Nanobody substitutions against UPF0102 protein Ssed_4252

A lone tyrosine stands out on the helical side of the site examined here, a surface of helix, strand and loop on the bacterial UPF0102 protein Ssed_4252. Every structure and binding effect described below is computed, not measured.

Target sequence: MMDNNEPISAEHGQAGENLAMNYLLEQGLTFIERNVRFKFGEIDLVMKNGKEWIFVEVKYRSKSQYGGAINALSSGQIKRLRRAAEHYMQLNNIDAICRFDLIAVDAGQIQWLPNAF

Starting nanobody: QVQLQESGGGLVQAGGSLRLSCAASGRTSGILAMGWFRQAPGKEREFVAAVGWIVPETYNADSVKGRFTISRDNAKNTVSLQMNSLKPEDTAVYYCAALVVRSRGRVAEGYWGQGTQVTVSS

The predicted pose of the binder on its target:
Amino acid sequence: MMDNNEPISAEHGQAGENLAMNYLLEQGLTFIERNVRFKFGEIDLVMKNGKEWIFVEVKYRSKSQYGGAINALSSGQIKRLRRAAEHYMQLNNIDAICRFDLIAVDAGQIQWLPNAF
Amino acid sequence: QVQLQESGGGLVQAGGSLRLSCAASGRTSGILAMGWFRQAPGKEREFVAAVGWIVPETYNADSVKGRFTISRDNAKNTVSLQMNSLKPEDTAVYYCAALVVRSRGRVAEGYWGQGTQVTVSS
């Protein structure tokens, strides 16, 4: 973990992704890759459950706004994630079903929303 | 239910060291992370350090980087905080925290210990 890449201490960004990854691993998903970046979009976590590929967006909120977290996803953010996932699947020769999940992280709480988009 | 028991607090002179420990007991399956927060009188509780339980990455608050080291012992469900180069501003009640999920849970919940006092005198 590199110090200078942490946003505000461990309450944003990298810490939220690590908590989300630990949570999904505990739920039995398999970790594939994180922080996949393309010029046109990015994927926070790439996971699998059996044959299903799962692309995960992690949203950190400092207030109790779990329902607000999903409402805060813009159509633009959703489009960029879908485009990034499509490209990822092409690059890795993945011909399999996929889904998109949201993890909302707030002050020591996590909410998992499968098939959020 | 998860129960958290802190130990190792006390009085120490500036520049000194302390080691805090926290043991989790009860239904400890599903621990995702454990860590430490602290609260000085009249201030809000602030994050100090945490470690993931499955992927053991550590995170430290900027104010303690280079001085505090968090470590874990999964076999004993224990997290420790080695505190070196202590300063008077480190004086606070230190709380152990754990983030825990149950099987099939869509929400992970936080649990807190009772706290242990650390006092750093000049």

Residues are numbered sequentially along each chain, not by an antibody scheme. Each substitution is made in the binder and judged against the working design, the best one so far.

Mutant 1. p.Leu99Tyr changes a CDR3 leucine whose contacts are unknown, because the starting nanobody has no reliable placement on the target. The variant is predicted to bind more strongly and becomes the working design. Tyr99 rests against target Ile8, Leu19, Gln109 and Ile110. Its broad ring probably spans this largely nonpolar patch better than leucine can.

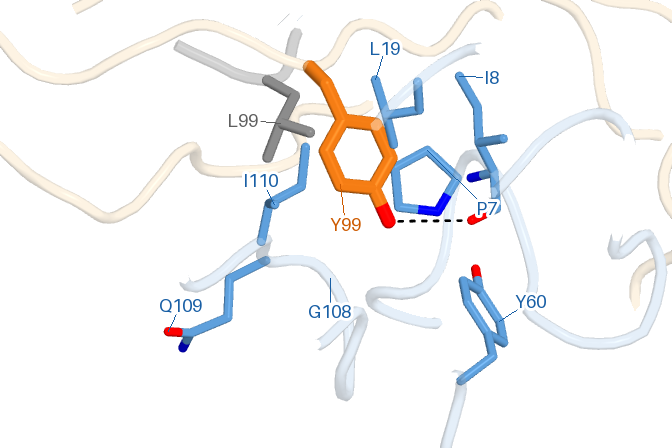
p.Leu99Tyr, with the old side chain gray, the new one orange, and target residues including Ile8, Leu19, Gln109 and Ile110 blue. Dashes in these pictures mark polar contacts in a single prediction; the discussion ignores those that don't recur across predictions.

Mutant 2. p.Arg106Tyr replaces a CDR3 arginine that lies against target Trp112 and Pro114 and shares a backbone hydrogen bond with that tryptophan. Predicted affinity holds steady, and Arg106 stays. Tyrosine keeps these contacts, though the binder's own Trp112 loses touch with target Asn5. The backbone bond, available to either residue, may matter more than the side chain.

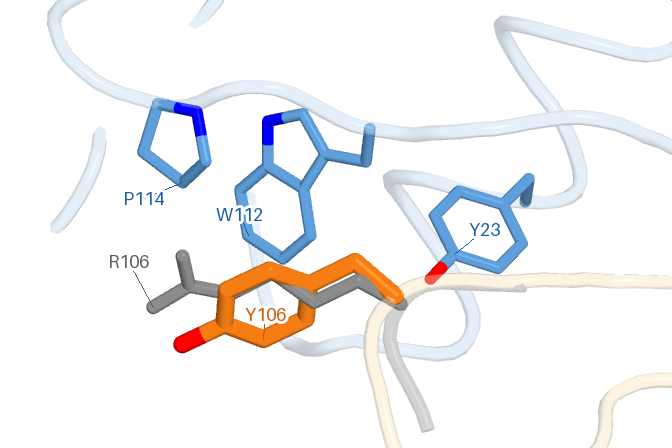
p.Arg106Tyr beside target Tyr23, Trp112 and Pro114.

Mutant 3. p.Gly52Leu adds a side chain in CDR2, where glycine only grazes target Asn18 and Asn22. The variant gains affinity in the model and is carried forward. Leu52 meets both asparagines and target Leu19, probably filling empty space against the helix. The pose also shifts: binder Tyr59 trades packing against target Gln14 and Asn18 for a hydrogen bond to Asn18, and binder Trp53 loses its backbone hydrogen bond to Asn22.

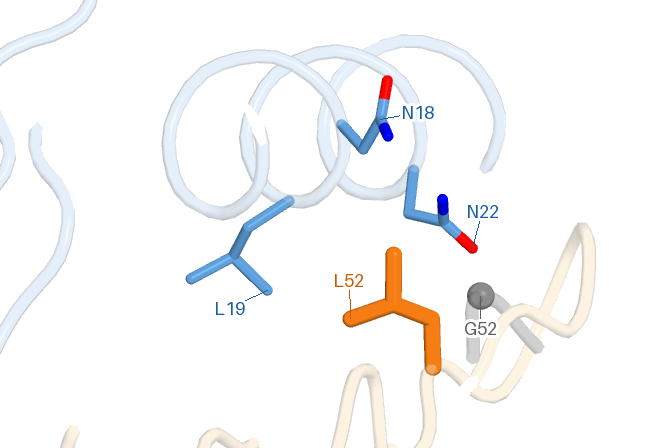
p.Gly52Leu beside target Asn18, Leu19 and Asn22.

Mutant 4. p.Val55Phe enlarges a CDR2 residue whose backbone hydrogen-bonds to target Asn22. Against the working design, the computed outcome is a loss, so Val55 stays. Phe55 keeps the bond and reaches target Met21, while other binder residues gain contacts with target Glu6, Pro7 and Ile8. These added contacts do not explain the loss.

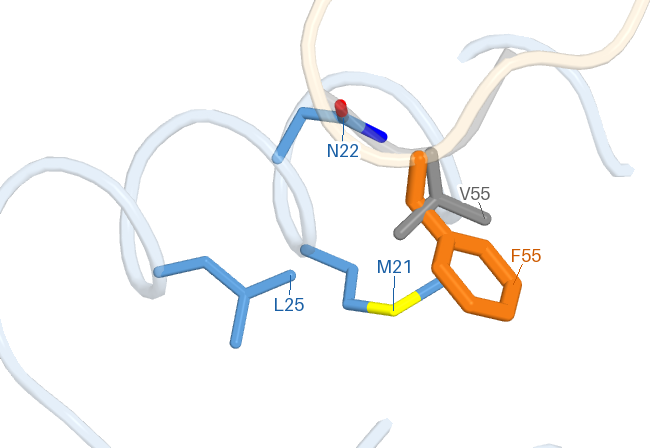
p.Val55Phe beside target Met21, Asn22 and Leu25.

Mutant 5. p.Leu52Ile swaps in an isomer of the leucine that touches target Asn18, Leu19 and Asn22. The variant is expected to bind less strongly, and Leu52 stays. Ile52 retains Leu19 and Asn22 but misses Asn18. Branching nearer the backbone probably covers this stretch of helix less well, even at equal size.

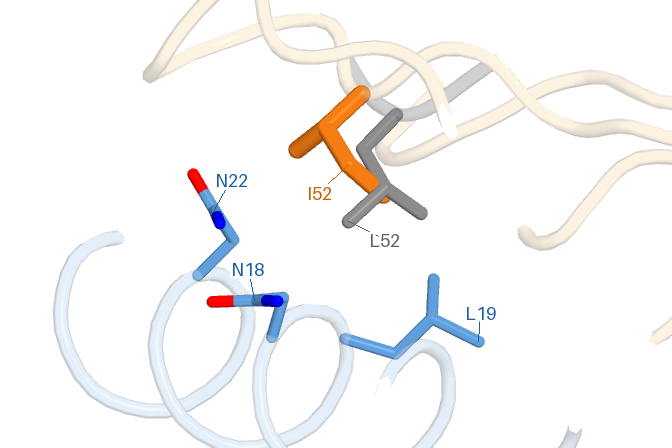
p.Leu52Ile beside target Asn18, Leu19 and Asn22.

Mutant 6. p.Ala108Asp alters a CDR3 alanine that sits against target Tyr23 and Ile110 and pairs with the Ile110 backbone. Predicted affinity goes down sharply, and the substitution is dropped. The binder no longer has a dependable pose. Burying a carboxylate here would strip it of water without offering a countercharge, a likely cause.

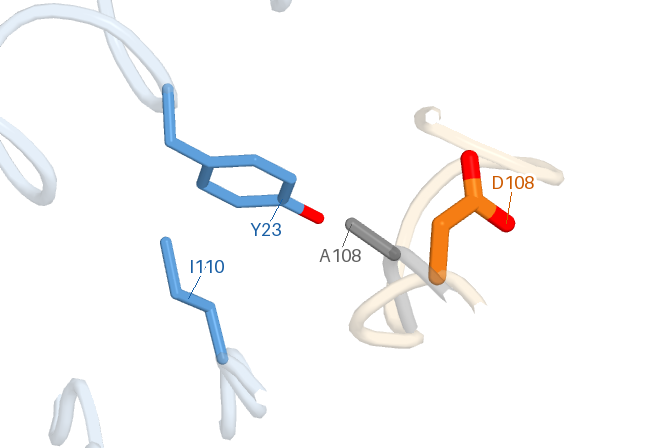
p.Ala108Asp beside target Tyr23 and Ile110.

Mutant 7. p.Leu32Ser shortens a CDR1 leucine in contact with target Tyr23 and Glu26. The variant loses a great deal of predicted affinity, so Leu32 stays. No trustworthy placement emerges. Small, polar serine presumably cannot replace the nonpolar cover that leucine gives the tyrosine ring.

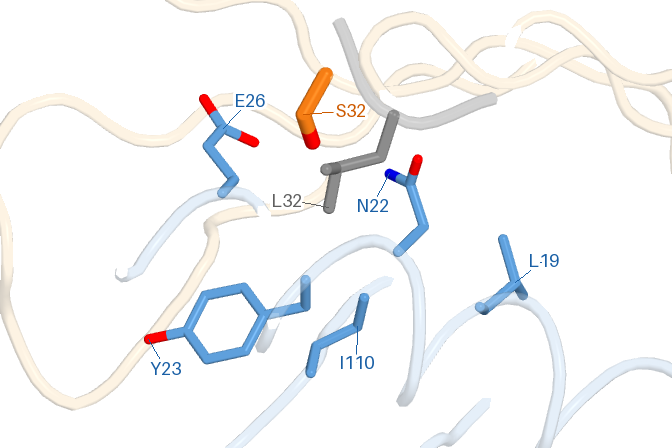
p.Leu32Ser beside target Leu19, Asn22, Tyr23, Glu26 and Ile110.

Mutant 8. p.Glu57Lys reverses the charge of a CDR2 glutamate that hydrogen-bonds to target Asn18 and forms a salt bridge with target Arg34. The modelled outcome is a large loss, and Glu57 stays. The new pose is too uncertain to read, but lysine would plausibly turn attraction to Arg34 into repulsion.

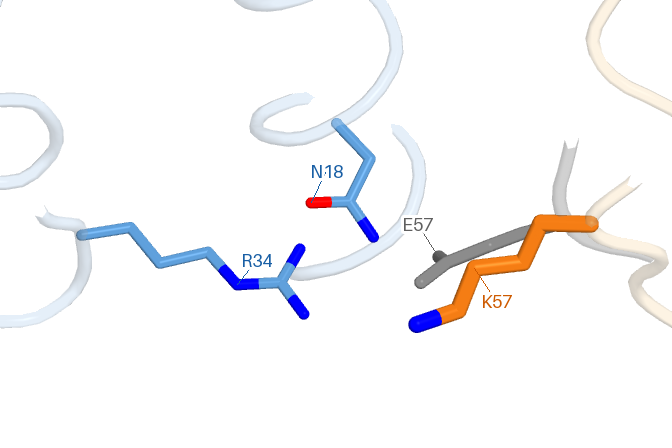
p.Glu57Lys laid onto the earlier design's pose, with target Asn18 and Arg34.

Mutant 9. p.Trp53Asn removes a CDR2 tryptophan that only brushes target Asn22. The variant is predicted to bind far less strongly and is set aside. It cannot be placed with confidence. So slight a contact does not account for this; the ring may instead support the binder's own loop shape.

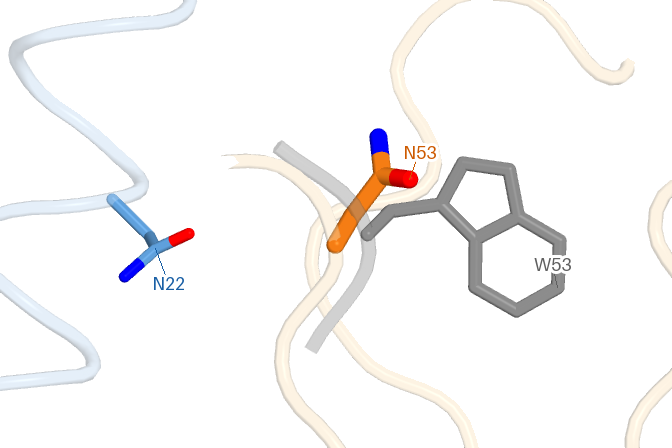
p.Trp53Asn beside target Asn22.

Mutant 10. p.Val101Phe introduces a ring where a CDR3 valine touches target Tyr23 and Glu26. Computed affinity falls steeply, and Val101 stays. The variant has no reliable binding geometry. A rigid aromatic side chain may be hard to accommodate against this part of the helix.

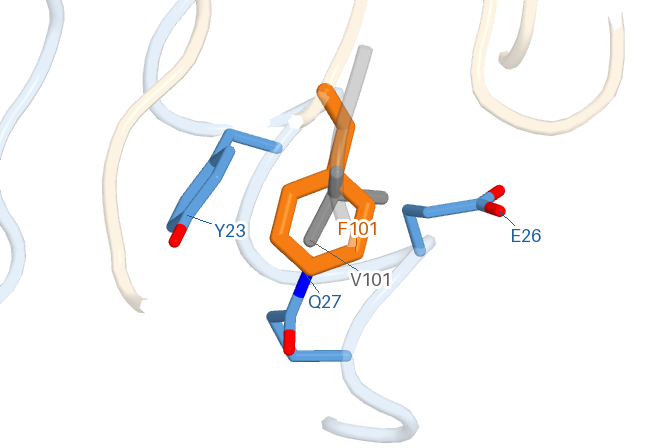
p.Val101Phe beside target Tyr23, Glu26 and Gln27.

Mutant 11. p.Val101Met puts an unbranched chain in place of the same valine, next to target Tyr23 and Glu26. The variant keeps its predicted affinity, leaving the working design unchanged. Met101 holds both contacts and reaches target Gln27. Flexibility probably lets it fit where phenylalanine does not, though the extra reach brings no evident benefit.

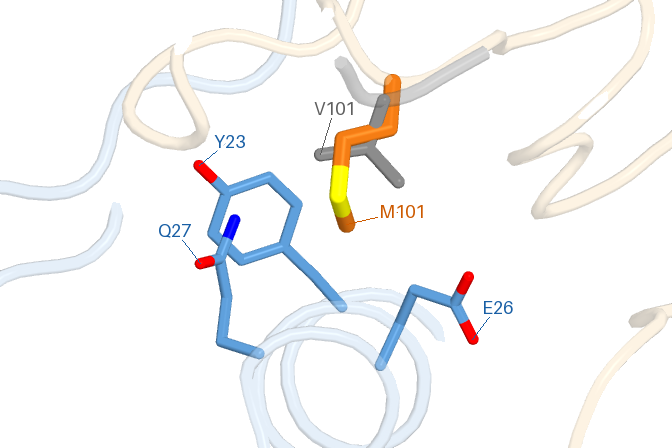
p.Val101Met beside target Tyr23, Glu26 and Gln27.

Mutant 12. p.Val101Trp brings the largest side chain to that valine's place against target Tyr23 and Glu26. Relative to the working design, the predicted outcome is a loss, and valine stays. Trp101 touches Tyr23 and Gln27 and hydrogen-bonds to the latter, but gives up Glu26, while binder Leu52 loses target Asn22. Since tryptophan fares better than the smaller phenylalanine, size alone is not the cause; its hydrogen bond may partly offset an awkward ring.

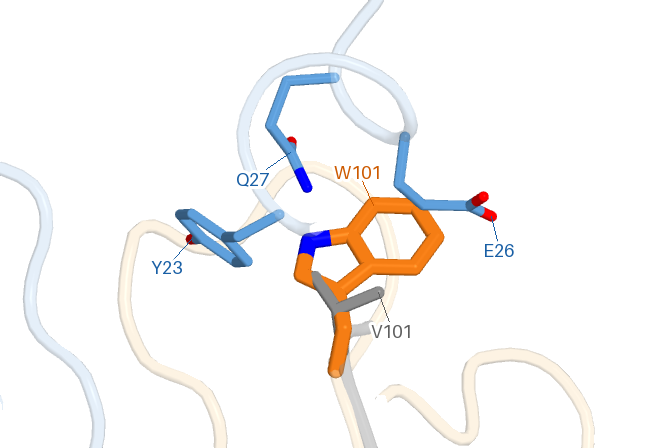
p.Val101Trp beside target Tyr23, Glu26 and Gln27.

Mutant 13. p.Tyr99Thr replaces the tyrosine now lying against target Leu19, Gln109 and Ile110. The variant is expected to bind less strongly, so Tyr99 stays. Thr99 merely skims target Pro7, Ile8, Leu19 and Gly108. Binder Val107 also loses target Gln109, and binder Gly110 loses its backbone bond to target Gly108. The ring appears both to fill this patch and to steady nearby CDR3 residues.

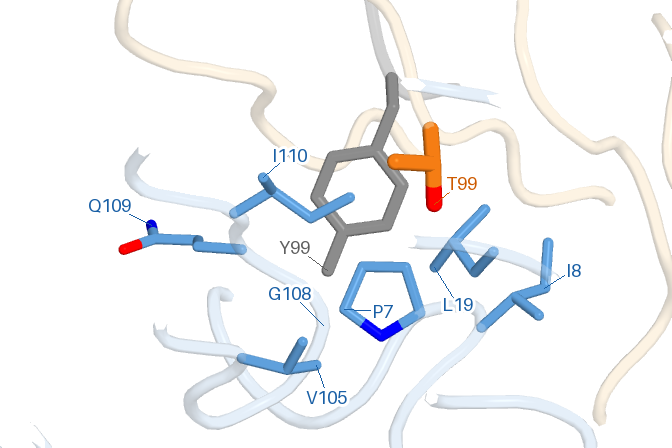
p.Tyr99Thr with target residues including Pro7, Ile8, Leu19, Gly108, Gln109 and Ile110.

Mutant 14. p.Tyr59Met changes a CDR2 tyrosine that contacts target Ala15 and hydrogen-bonds to target Asn18. Modelled affinity goes down, and Tyr59 stays. Met59 still meets Ala15 but makes no bond to Asn18, which suggests that the tyrosine hydroxyl contributes.

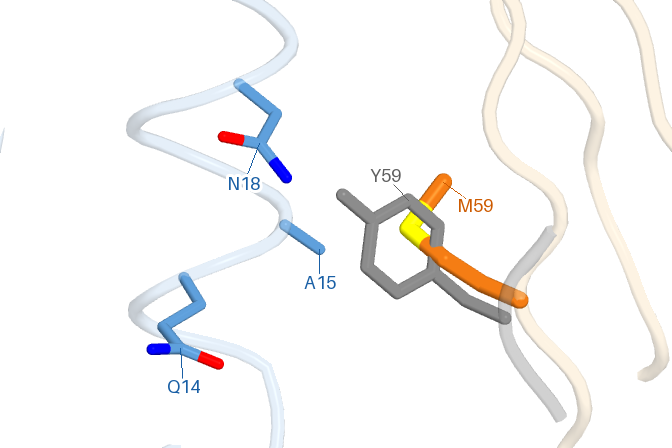
p.Tyr59Met beside target Gln14, Ala15 and Asn18.

Mutant 15. p.Arg104Lys exchanges basic residues in CDR3, where arginine makes only glancing contact with target Gln27. The variant keeps its affinity in the model, and Arg104 is retained. Lys104 has no persistent contact with the target, so the choice between these side chains probably matters little.

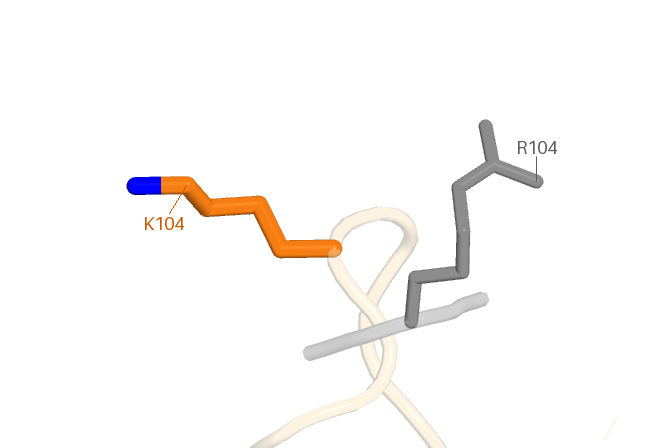
p.Arg104Lys, with the old binder laid onto the new pose and no target residue near enough to draw.

Mutant 16. p.Ala108Phe adds nonpolar bulk at the alanine that touches target Tyr23 and Ile110 and bonds to the Ile110 backbone. The computed outcome is a large loss, and Ala108 stays. No credible pose remains. Together with the aspartate result, this suggests that backbone pairing leaves room for little more than a methyl group.

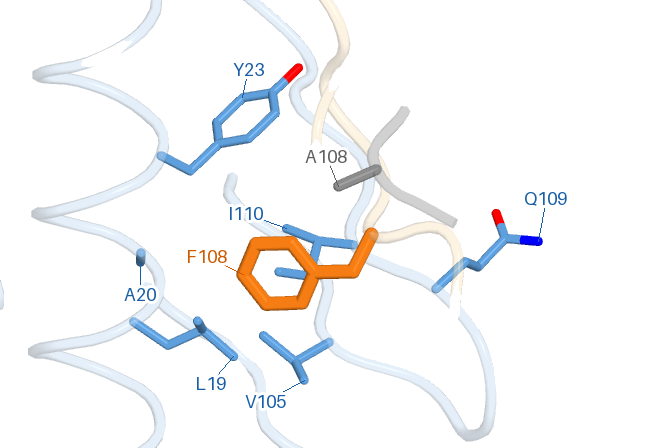
p.Ala108Phe laid onto the earlier design's pose, with target residues including Leu19, Ala20, Tyr23 and Ile110.

Mutant 17. p.Glu109Lys reverses the charge of a CDR3 glutamate in faint contact with target Gly108 and Gln109. The variant is predicted to bind far more strongly and becomes the working design. Lys109 itself only grazes Gly108. Elsewhere, binder Ala50 meets target Ile8, and the backbones of binder Arg102 and Arg104 hydrogen-bond to target Gln27. The lysine's own contacts do not explain the gain; the charge change may let CDR3 settle more favorably.

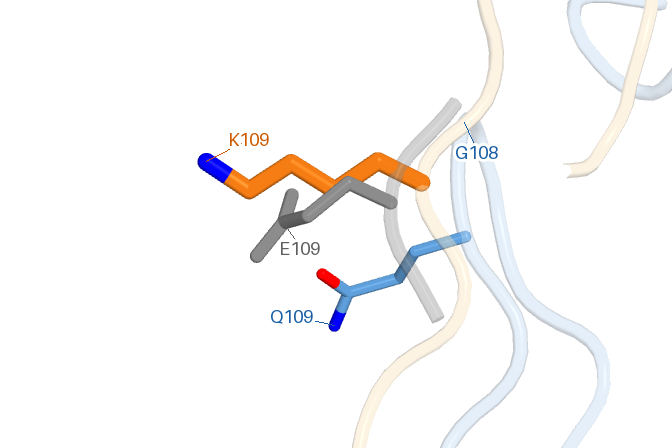
p.Glu109Lys beside target Gly108 and Gln109.

Mutant 18. p.Val107Ile lengthens a CDR3 valine that lies against target Gln109 and hydrogen-bonds through its backbone to target Tyr23. Predicted affinity holds steady, and Val107 stays. Ile107 preserves both interactions, although binder Ala50 loses target Ile8. The added carbon seems to find nothing new to cover.

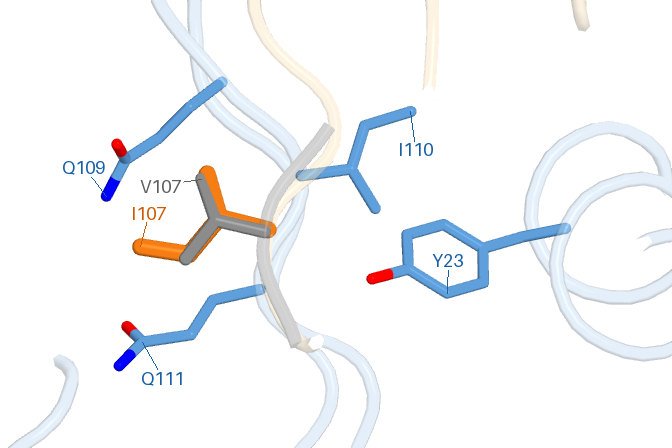
p.Val107Ile beside target Tyr23, Gln109, Ile110 and Gln111.

The best design overall is p.Gly52Leu + p.Leu99Tyr + p.Glu109Lys. It is predicted to bind far more strongly than the starting nanobody, with moderate confidence in the modelled interface.

Final nanobody: QVQLQESGGGLVQAGGSLRLSCAASGRTSGILAMGWFRQAPGKEREFVAAVLWIVPETYNADSVKGRFTISRDNAKNTVSLQMNSLKPEDTAVYYCAAYVVRSRGRVAKGYWGQGTQVTVSS

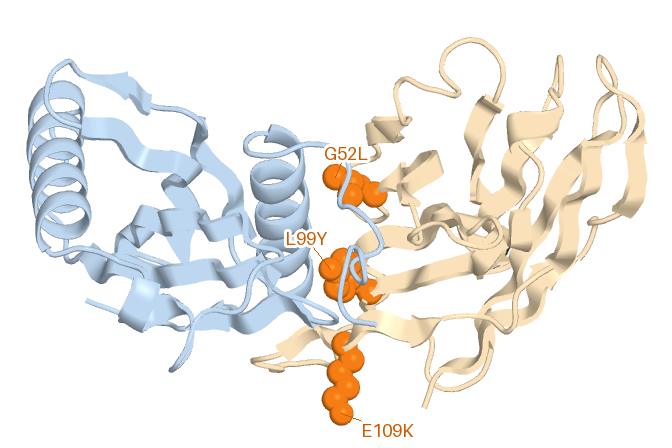
The whole final complex, with the target pale blue, the binder pale orange and the side chains that differ from the start as orange spheres.

The predictions favor a binder that surrounds target Tyr23 with aliphatic side chains: leucine at binder position 32, valine or methionine at 101, and alanine at 108. CDR3 adds backbone hydrogen bonds to target Tyr23 and Gln27 and pairs with the backbone of target Gly108, Ile110 and Trp112. Binder positions 104, 106 and 107, which bond through their backbones, tolerate the substitutions tried. At 99, tyrosine is favored over leucine or threonine and bridges target Pro7, Leu19, Gln109 and Ile110. At binder position 109, lysine is strongly favored over glutamate despite little direct contact.

Along the target helix, the predictions favor binder Leu52 against Asn18, Leu19 and Asn22, and binder Tyr59 for its hydrogen bond to Asn18. They also favor keeping binder Trp53 and Glu57, although neither is among the final model's contacts. They argue against charge or bulk at binder position 108, aromatic rings at 101, phenylalanine at 55, serine at 32, glycine or isoleucine at 52, and lysine at 57.